Side-chain changes in a minibinder against a Listeria LXG toxin

The target is an LXG polymorphic toxin from Listeria, an effector of the type VII secretion system. The sequence used here may represent only one domain of the protein.

Target sequence: MGLIYSRDDSEKLMEALSKNLASGKEVLTKLKTGSEKIIQAVDRHKLSGTAYTAGKGLFMDLILPTIEKVTSACDILDQELQKYKTADLDVSSEGYLDEDNLQKQIETKRNMKESAERTSMFMKVIKTSVVAALSDVASEHWRELDQMSDNLQQDIEELQKKIEKLREFDAQTKGLFTSSLDEIKLAMQGVLVLNSTTVNPDGTYQLPVGLDKSWFTELKSKEQQKEMEEKAKKAAIKEINDLYEKNPMAAIEKIKNNDRL

The site is a long, mostly helical surface where nonpolar side chains lie among charged and polar ones. The binder has 85 residues and lays two helices, joined by an acidic loop, along this surface.

Starting binder: MEELVEELEEAVEEIQEAVEELEEAMEELEEEEEEEDDGDGDDDDGLRRRRREILREFRNYFYPMLIILYLIRVIIYILLIAASQ

Here is the predicted structure of the unmutated complex.
């Protein structure tokens, strides 16, 4: 199974990742700034009541900490992208490398080198067995074959260096971008529960059907967030229910009008 | 109270712009992933498979961010309704 490196494909990848990582960082900055502005607006206007307390609590205790964790993971992804770019520099000068093709070239040159060496040795034997008049011609031919053998050995060594570059690039890039994304997925699990929760008519909450709950139980270091999440969920549900009972048509029309923006 | 409503409405507009930017970024990564998928899922062992998987993981990185944006938008909208009371 042979590795194939293409500079064009690697450049396309690095450009796409750089562009999209920059876009993700910009969105995270807007999310953090927007969340902070909303918290300050609630504080500046001295708003009280269950809806404002729950909303502010969700931003401070769930949304902002999650944004910060995702932002930290973005920094790690950026570091891994730089490692990928550094590994690419060592191999990109080669343009295109095919491991199986390089191995075939090495074997072909080894066979040619053995043939040149055997022919040179045969000519040296002829020199020792033949009259002196032929010795100068034979020595010129085996010297040419010895030079060819040396050149083939140098070619073999250069091809071996290309295979080493290819294999080193593979080794340096093999584990990039894997574990850092798992950390982001764990940080987001609490937020996803809120997005997918169903409100029952009696005011209780139901977790989404079909959600793989195994990832939810892996947030052991987030037990405090889980408790805050449940508390904030209960408060937010109560506020939504109270508001909706008070003026359901105004609530529906506000949602409709804002969705068109 | 009227000032709060204006500030929340401005925040909704900013969030909508961020949603559009993120959806555009996800489409671009999906297009790049499809260009790398020129053989199949059949045993593309090696650097091409690795590039395709990296692109997919980066695209999946944005999906939780989109969910956060929608949650913030819902919360702001609820606060707008409360403020209009």
């Amino acid at each position: 199974m042979g590795l194939i490196y293409s500079r064009d494909d690697s450049e396309k990848l690095m450009e796409a990742l750089s562009k999209n990582l920059a876009s993700g960082k910009e969105v995270l900055t807007k999310l953090k700034t927007g969340s902070e502005k909303i918290i300050q607006a609630v504080d500046r206007h001295k708003l009280s009541g269950t809806a404002y307390t729950a909303g502010k609590g969700l931003f401070m205790d769930l949304i902002l900490p999650t944004i910060e964790k995702v932002t930290s993971a973005c920094d790690i992804l950026d570091q891994e992208l730089q490692k990928y770019k550094t590994a690419d520099l060592d191999v990109s000068s080669e343009g295109y490398l095919d491991e199986d093709n390089l191995q075939k070239q090495i074997e072909t040159k080894r066979n040619m080198k053995e043939s040149a060496e055997r022919t040179s040795m045969f000519m040296k034997v002829i020199k020792t067995s033949v009259v002196a008049a032929l010795s100068d011609v034979a020595s010129e031919h085996w010297r040419e074959l010895d030079q060819m053998s040396d050149n083939l050995q140098q070619d073999i060594e250069e091809l071996q260096k290309k295979i080493e570059k290819l294999r080193e690039f593979d080794a340096q890039t093999k584990g990039l971008f894997t574990s850092s994304l798992d950390e982001i997925k764990l940080a987001m699990q609490g937020v996803l529960v809120l997005n997918s929760t169903t409100v029952n008519p009696d005011g209780t909450y139901q977790l989404p059907v079909g959600l793989d709950k195994s990832w939810f139980t892996e947030l052991k270091s987030k037990e405090q967030q889980k408790e805050m999440e449940e508390k904030a969920k209960k408060a937010a549900i109560k506020e939504i229910n109270d508001l909706y009972e008070k003026n359901p048509m105004a609530a529906i029309e506000k949602i409709k009008n804002n969705d068109r923006l | 109270m009227e000032e709060l409503v204006e500030e929340l409405e401005e925040a909704v507009e900013e969030i909508q712009e961020a949603v559009e930017e993120l959806e555009e970024a996800m489409e671009e990564l999906e297009e790049e992933e499809e260009e790398e998928d020129d053989g199949d899922g059949d045993d593309d062992d090696g650097l091409r498979r690795r590039r395709r998987e990296i692109l997919r993981e980066f695209r999946n990185y944005f999906y939780p961010m989109l969910i956060i944006l929608y949650l913030i938008r819902v919360i702001i909208y609820i606060l707008l309704i409360a403020a209009s009371q």

All structures and binding outcomes described here come from computational prediction, and none has been measured. Each step mutates the incumbent, meaning the best design so far, and is judged against it. Mutations always refer to the binder.

1. Y61L/L71F changes two positions in helix 2. Binder Y61 rests against target V70, C74, L77 and I184, while binder L71 meets target L194 and N195. The variant is predicted to bind better and becomes the incumbent. The leucine at 61 keeps target C74 and L77, and the phenylalanine at 71 reaches target I63, L194, T197 and V199. The larger ring plausibly bridges nonpolar surfaces that leucine cannot span, although the effects of the two mutations are not separated.

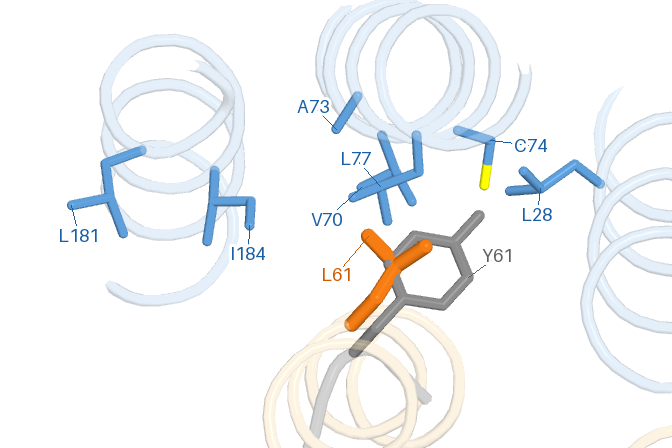
Y61L near target V70, C74, L77 and I184, with the old side chain in gray, the new one in orange and target residues in blue. Here and below, any dashes link polar atoms that lie close in one sampled model; the text follows the consensus of the predictions, so the two can differ.

2. In L47F/N60L, the original leucine sits at the start of helix 2 against target L3, Y5, F169 and D170, and the asparagine has no consistent partner. Predicted binding is greatly reduced, and the incumbent stays. Binder F47 now lies against target I4, D9, S10 and F169, while binder L60 only grazes target I184 and M188. Binder R50 loses its hydrogen bond to the backbone of target D170, and helix 1 loses contacts with target V27 and N20. In this combination, the relocated side chain at 47 may disturb how the binder is seated.

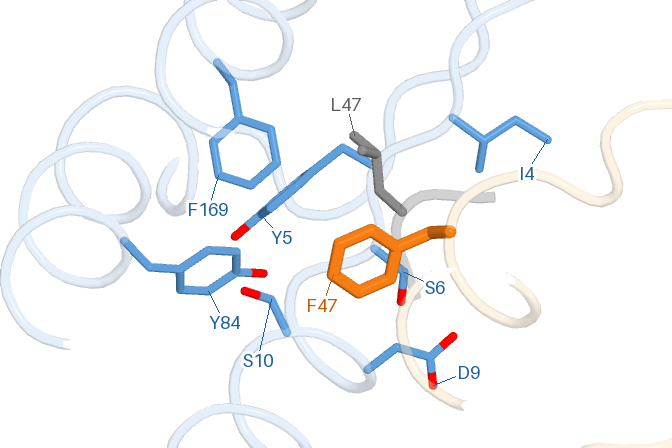
L47F with target I4, Y5, D9, S10 and F169.

3. L8V/I78L alters a helix 1 leucine that touches target I38 and a helix 2 isoleucine that touches target V199. The result is a large predicted loss, so neither mutation is kept. Binder V8 makes only marginal contact with target L31, and binder L78 has no stable partner. The whole binder shifts, losing helix 1 contacts with target L47, V27 and N20. Valine is shorter than leucine and less favorable in a helix, so it may remove an anchor, but a contribution from position 78 cannot be excluded.

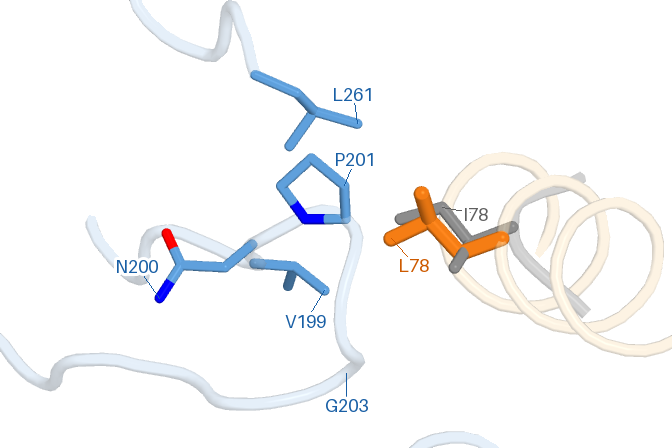
I78L with target V199, N200, P201 and G203.

4. A18L/L61F/I78M replaces an alanine facing target V27, a leucine on target C74 and L77, and the isoleucine on target V199. This design is expected to be a stronger binder, and all three mutations carry forward. Binder L18 reaches target K30 as well as V27, and binder F61 covers target V70, A73, C74, L77 and I184. Binder M78 scarcely meets target V199, which suggests that close packing there is dispensable. Fuller nonpolar contact at 18, 61 or both is a reasonable explanation for the gain.

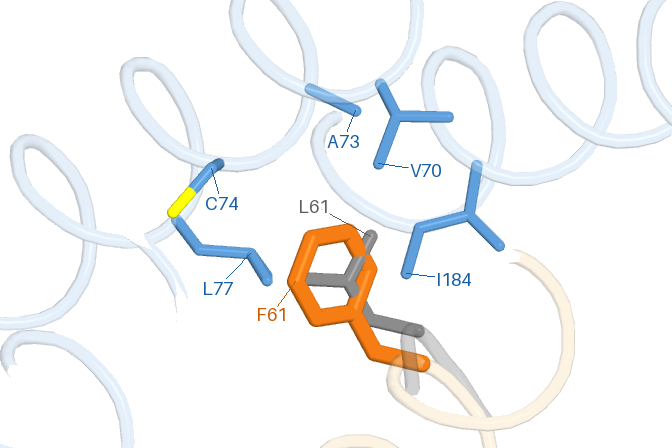
L61F among target V70, A73, C74, L77 and I184.

5. L47F/F62L/M65I acts entirely on helix 2. Beforehand, binder L47 contacts target L3, Y5, F169 and D170, binder F62 contacts target N20, and binder M65 contacts target G24, L28 and V70. The variant is predicted to bind worse and is set aside. The ring at 47 adds target I4 and L166, and the isoleucine at 65 adds target V27, but the leucine at 62 only brushes target N20 and G24. Losses elsewhere include the salt bridge from binder E35 to target K12 and the hydrogen bond from binder R50 to the target D170 backbone. These losses and the smaller side chain at 62 may outweigh the added packing.

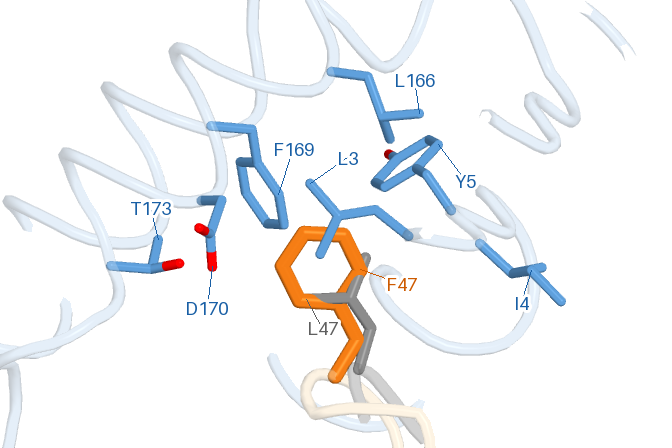
L47F with target L3, I4, Y5, L166, F169 and D170.

6. E32M/E57I exchanges two glutamates for nonpolar residues, the first lying against target A16 and the second against target L181. Predicted binding is improved, making this the new incumbent. Binder M32 extends across target K12 and A16, and binder I57 meets target F177 and L181. Binder E28 gains a hydrogen bond to target N20, and binder E36 no longer sits close to the like-charged target D9, although some packing on target L13 and V70 is lost. Burying a carboxylate against nonpolar groups is costly, so these surroundings probably suit uncharged side chains better.

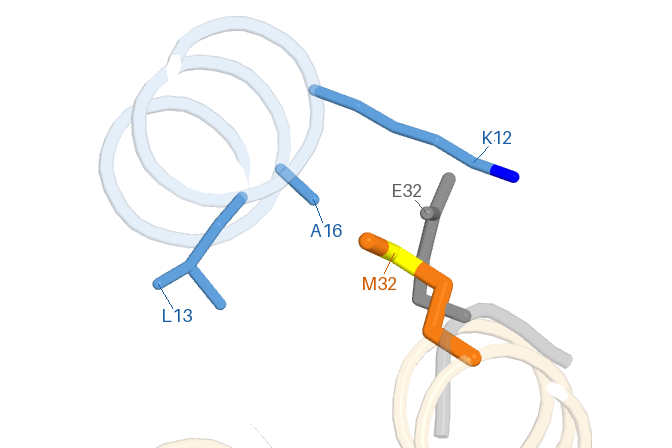
E32M beside target K12, L13 and A16.

7. D43G/R50Q removes two charges. Binder D43, in the loop, hardly touches target M1. Binder R50 forms a salt bridge and a backbone hydrogen bond with target D170, hydrogen bonds to target T173, and lies against target T173 and K174. Predicted binding is essentially unchanged, and the incumbent is retained. The glycine remains at the fringe, and the glutamine keeps only the interactions with target T173. The salt bridge therefore seems to contribute little on balance, perhaps because water competes for both charges.

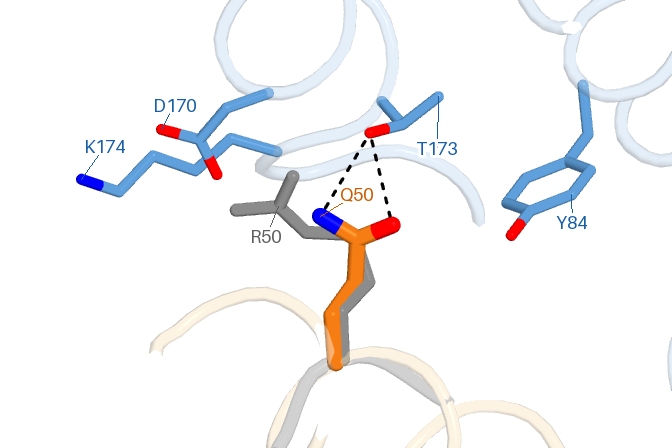
R50Q near target D170, T173 and K174, with the old binder superimposed on the new pose.

8. G46P/P64Q/M65I affects a loop glycine that skims target L3, a proline on target V70 and M188, and a methionine on target G24, V27 and L28. There is no clear predicted gain or loss, and the mutations are dropped. Binder P46 settles against target L3, binder Q64 against target M188 and V191, and binder I65 against target L28 and V70. Contacts appear to be traded with little net effect, even though removing a proline might be expected to steady the helix.

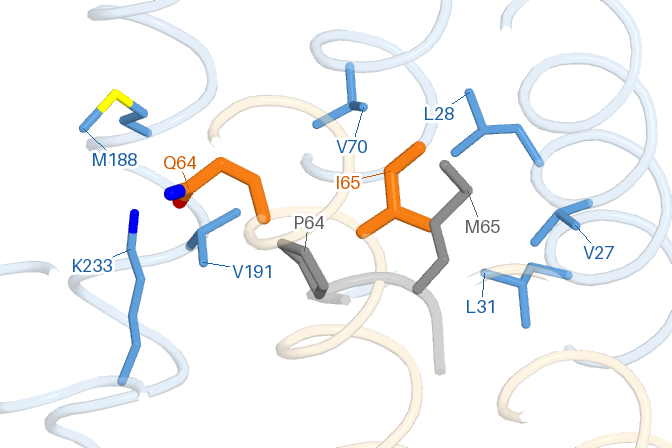
P64Q/M65I with target V27, L28, V70, M188 and V191.

9. N60L/I67Y/L69Q replaces an asparagine just within reach of target I184, an isoleucine on target M188, V191 and N195, and a leucine on target L31. The variant is predicted to bind about as well as the incumbent, which stays. Binder L60 remains peripheral, binder Y67 keeps target M188 and V191, and binder Q69 largely withdraws from target L31. New packing elsewhere, including binder L18 on target L31, may compensate. Since N60L is tolerated here, it is unlikely to explain step 2 alone.

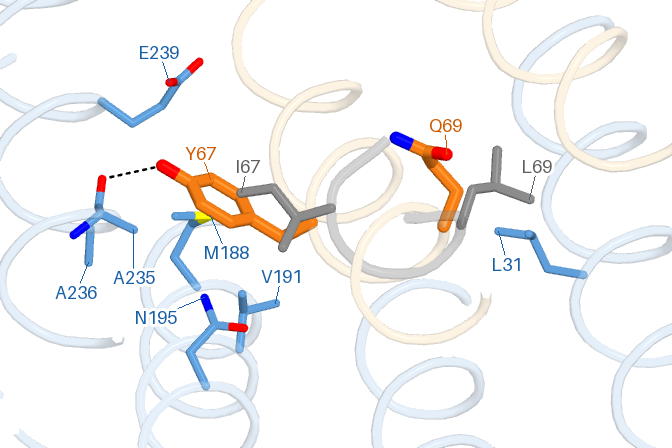
I67Y/L69Q with target L31, M188, V191 and N195.

10. F61L/A82M changes the ring that meets target C74, L77 and I184, and an alanine that touches target Y52 and hydrogen bonds to it through the backbone. Predicted binding stays about the same, so the incumbent stands. Binder L61 keeps the same partners, while binder M82 preserves the hydrogen bond and adds target A51 and D202. Unless the methionine masks a loss, position 61 does not require an aromatic ring, which cautions against crediting step 4 to L61F alone.

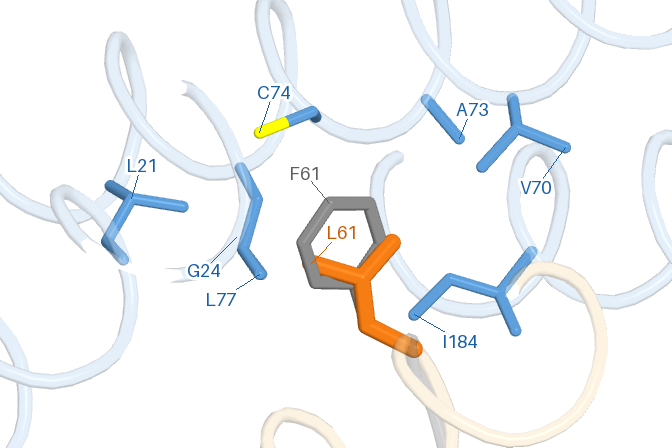
F61L among target V70, A73, C74, L77 and I184.

11. L18V/E28D/I72L keeps the chemical class of each residue. Binder L18 lies on target K30, binder E28 forms a salt bridge with target K19 and a hydrogen bond with target N20, and binder I72 meets target F59 and I63. The variant is expected to be a weaker binder and is not adopted. The valine touches target V27 and K30, the shorter aspartate keeps only the hydrogen bond, and the leucine at 72 loses target I63. The salt bridge from binder E35 to target K12 also disappears. Poorer fit at 72 and reduced charge pairing are both possible causes.

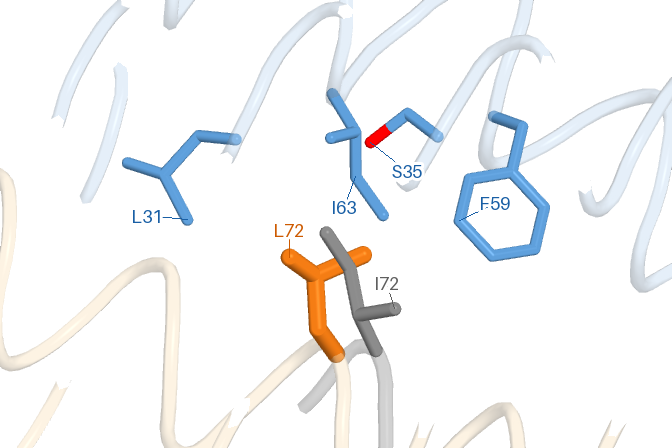
I72L with target L31, S35, F59 and I63.

12. E14I/E28Q/A82L replaces a glutamate that grazes target K30, the glutamate paired with target K19 and N20, and the alanine on target Y52. Predicted binding is effectively unchanged, and nothing carries forward. Binder I14 finds no lasting partner, binder Q28 keeps the bond to target N20, and binder L82 touches target A51 and Y52 without the backbone hydrogen bond. The salt bridge to target K19 thus appears expendable, making its loss a less likely sole cause of the result in step 11.

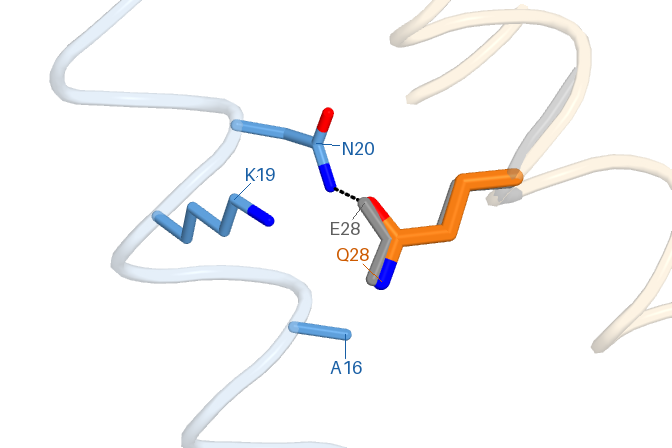
E28Q beside target A16, K19 and N20.

13. R50Q/M65I/I67Y recombines earlier mutations. The original arginine engages target D170, T173 and K174, the methionine target G24, V27 and L28, and the isoleucine target M188, V191 and N195. The design is predicted to bind much like the incumbent and does not replace it. Binder Q50 holds target T173, binder I65 meets target L28 and V70, and binder Y67 meets target M188 and V191. These contacts repeat those of steps 7 to 9, supporting the inference that all three positions allow some variation.

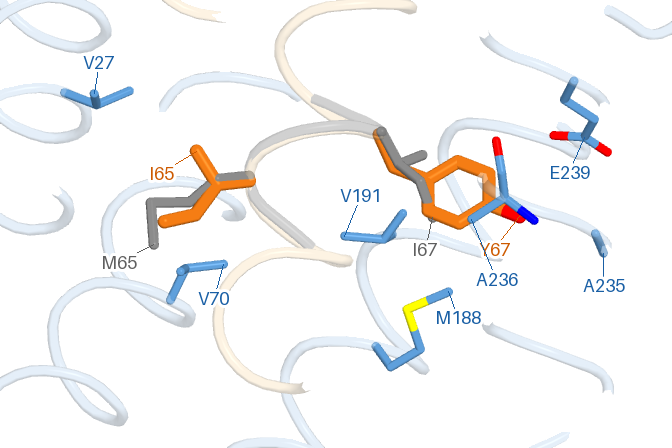
M65I/I67Y near target V27, V70, M188 and V191, with the old binder overlaid on the new pose.

14. L29E/L47R/I76L changes a leucine on target N20, the leucine among target L3, Y5, F169 and D170, and an isoleucine on target I38. The variant is predicted to bind far worse and is discarded. Binder E29 hydrogen bonds to target N20, and binder L76 still meets target I38. Binder R47, however, leaves the former partners for target I4 and a salt bridge with target D9, while binder E28, M32 and E35 lose interactions with target N20 or K12. The likeliest reading is that new polar bonds cannot repay the loss of nonpolar packing at 47, though the other mutations may contribute.

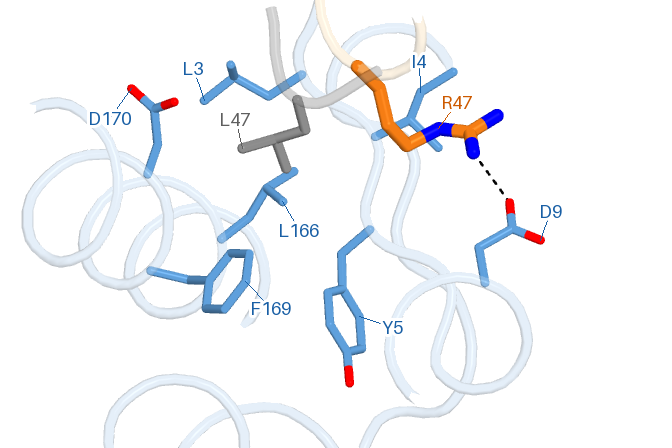
L47R with target L3, I4, Y5, D9, F169 and D170.

15. L47F/R50Q changes neighbors on one face of helix 2: the leucine on target L3, Y5, F169 and D170, and the arginine on target D170, T173 and K174. Predicted binding is about level, and the incumbent remains. Binder F47 keeps the leucine's partners and adds target I4 and L166, while binder Q50 hydrogen bonds to the side chain and backbone of target T173. Phenylalanine can evidently fit at 47, so the losses in steps 2 and 5 probably depend on the accompanying mutations.

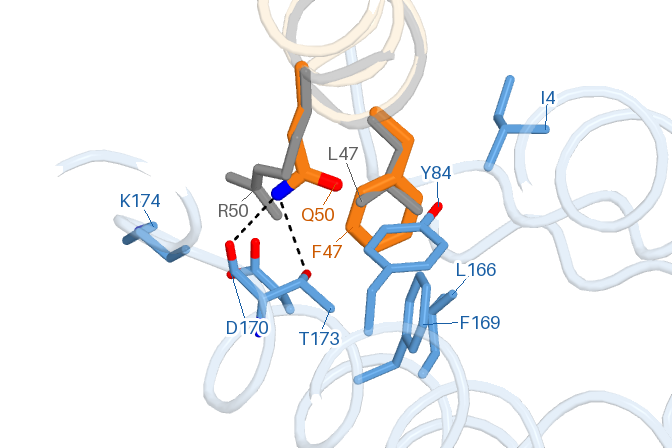
L47F/R50Q near target I4, L166, F169, D170 and T173, with the old binder superimposed on the new pose.

The best design overall is the incumbent from step 6. It carries A18L/E32M/E57I/Y61F/L71F/I78M relative to the starting binder and is predicted to bind far better, with a confidently modelled interface.

Final binder: MEELVEELEEAVEEIQELVEELEEAMEELEEMEEEEDDGDGDDDDGLRRRRREILRIFRNFFYPMLIILYFIRVIIYMLLIAASQ

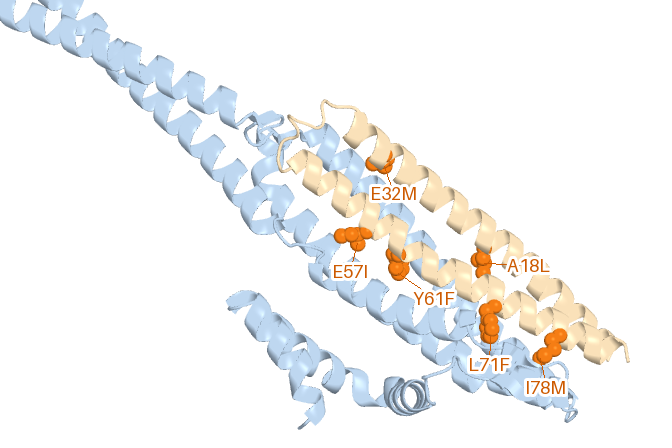
The whole final complex, with the target in pale blue, the binder in pale orange and side chains that differ from the start as orange spheres.

The predictions favor a long nonpolar face on binder helix 2. Binder I54, I57 and F58 gather around target F177, binder F61 covers target C74, L77 and I184, and binder F71, I72 and I75 surround target I63. The favored choices are isoleucine at 57, phenylalanine or leucine at 61, phenylalanine at 62 and 71, methionine or isoleucine at 65, and isoleucine at 72. Leucine is the safest residue at binder position 47, facing target L3, Y5 and F169. On helix 1, the predictions favor nonpolar side chains with enough reach: leucine at 8 and 18, and methionine at 32. Each preference is inferred from mutations made in combination.

The salt bridges from binder positions 28 and 50 appear replaceable by glutamine hydrogen bonds, and extra nonpolar bulk at 14, 60 or 82 brings no evident predicted gain. The changes to avoid are those that accompany predicted losses, chiefly a charge at 47, a smaller side chain at 8 or 62, and altered branching at 72.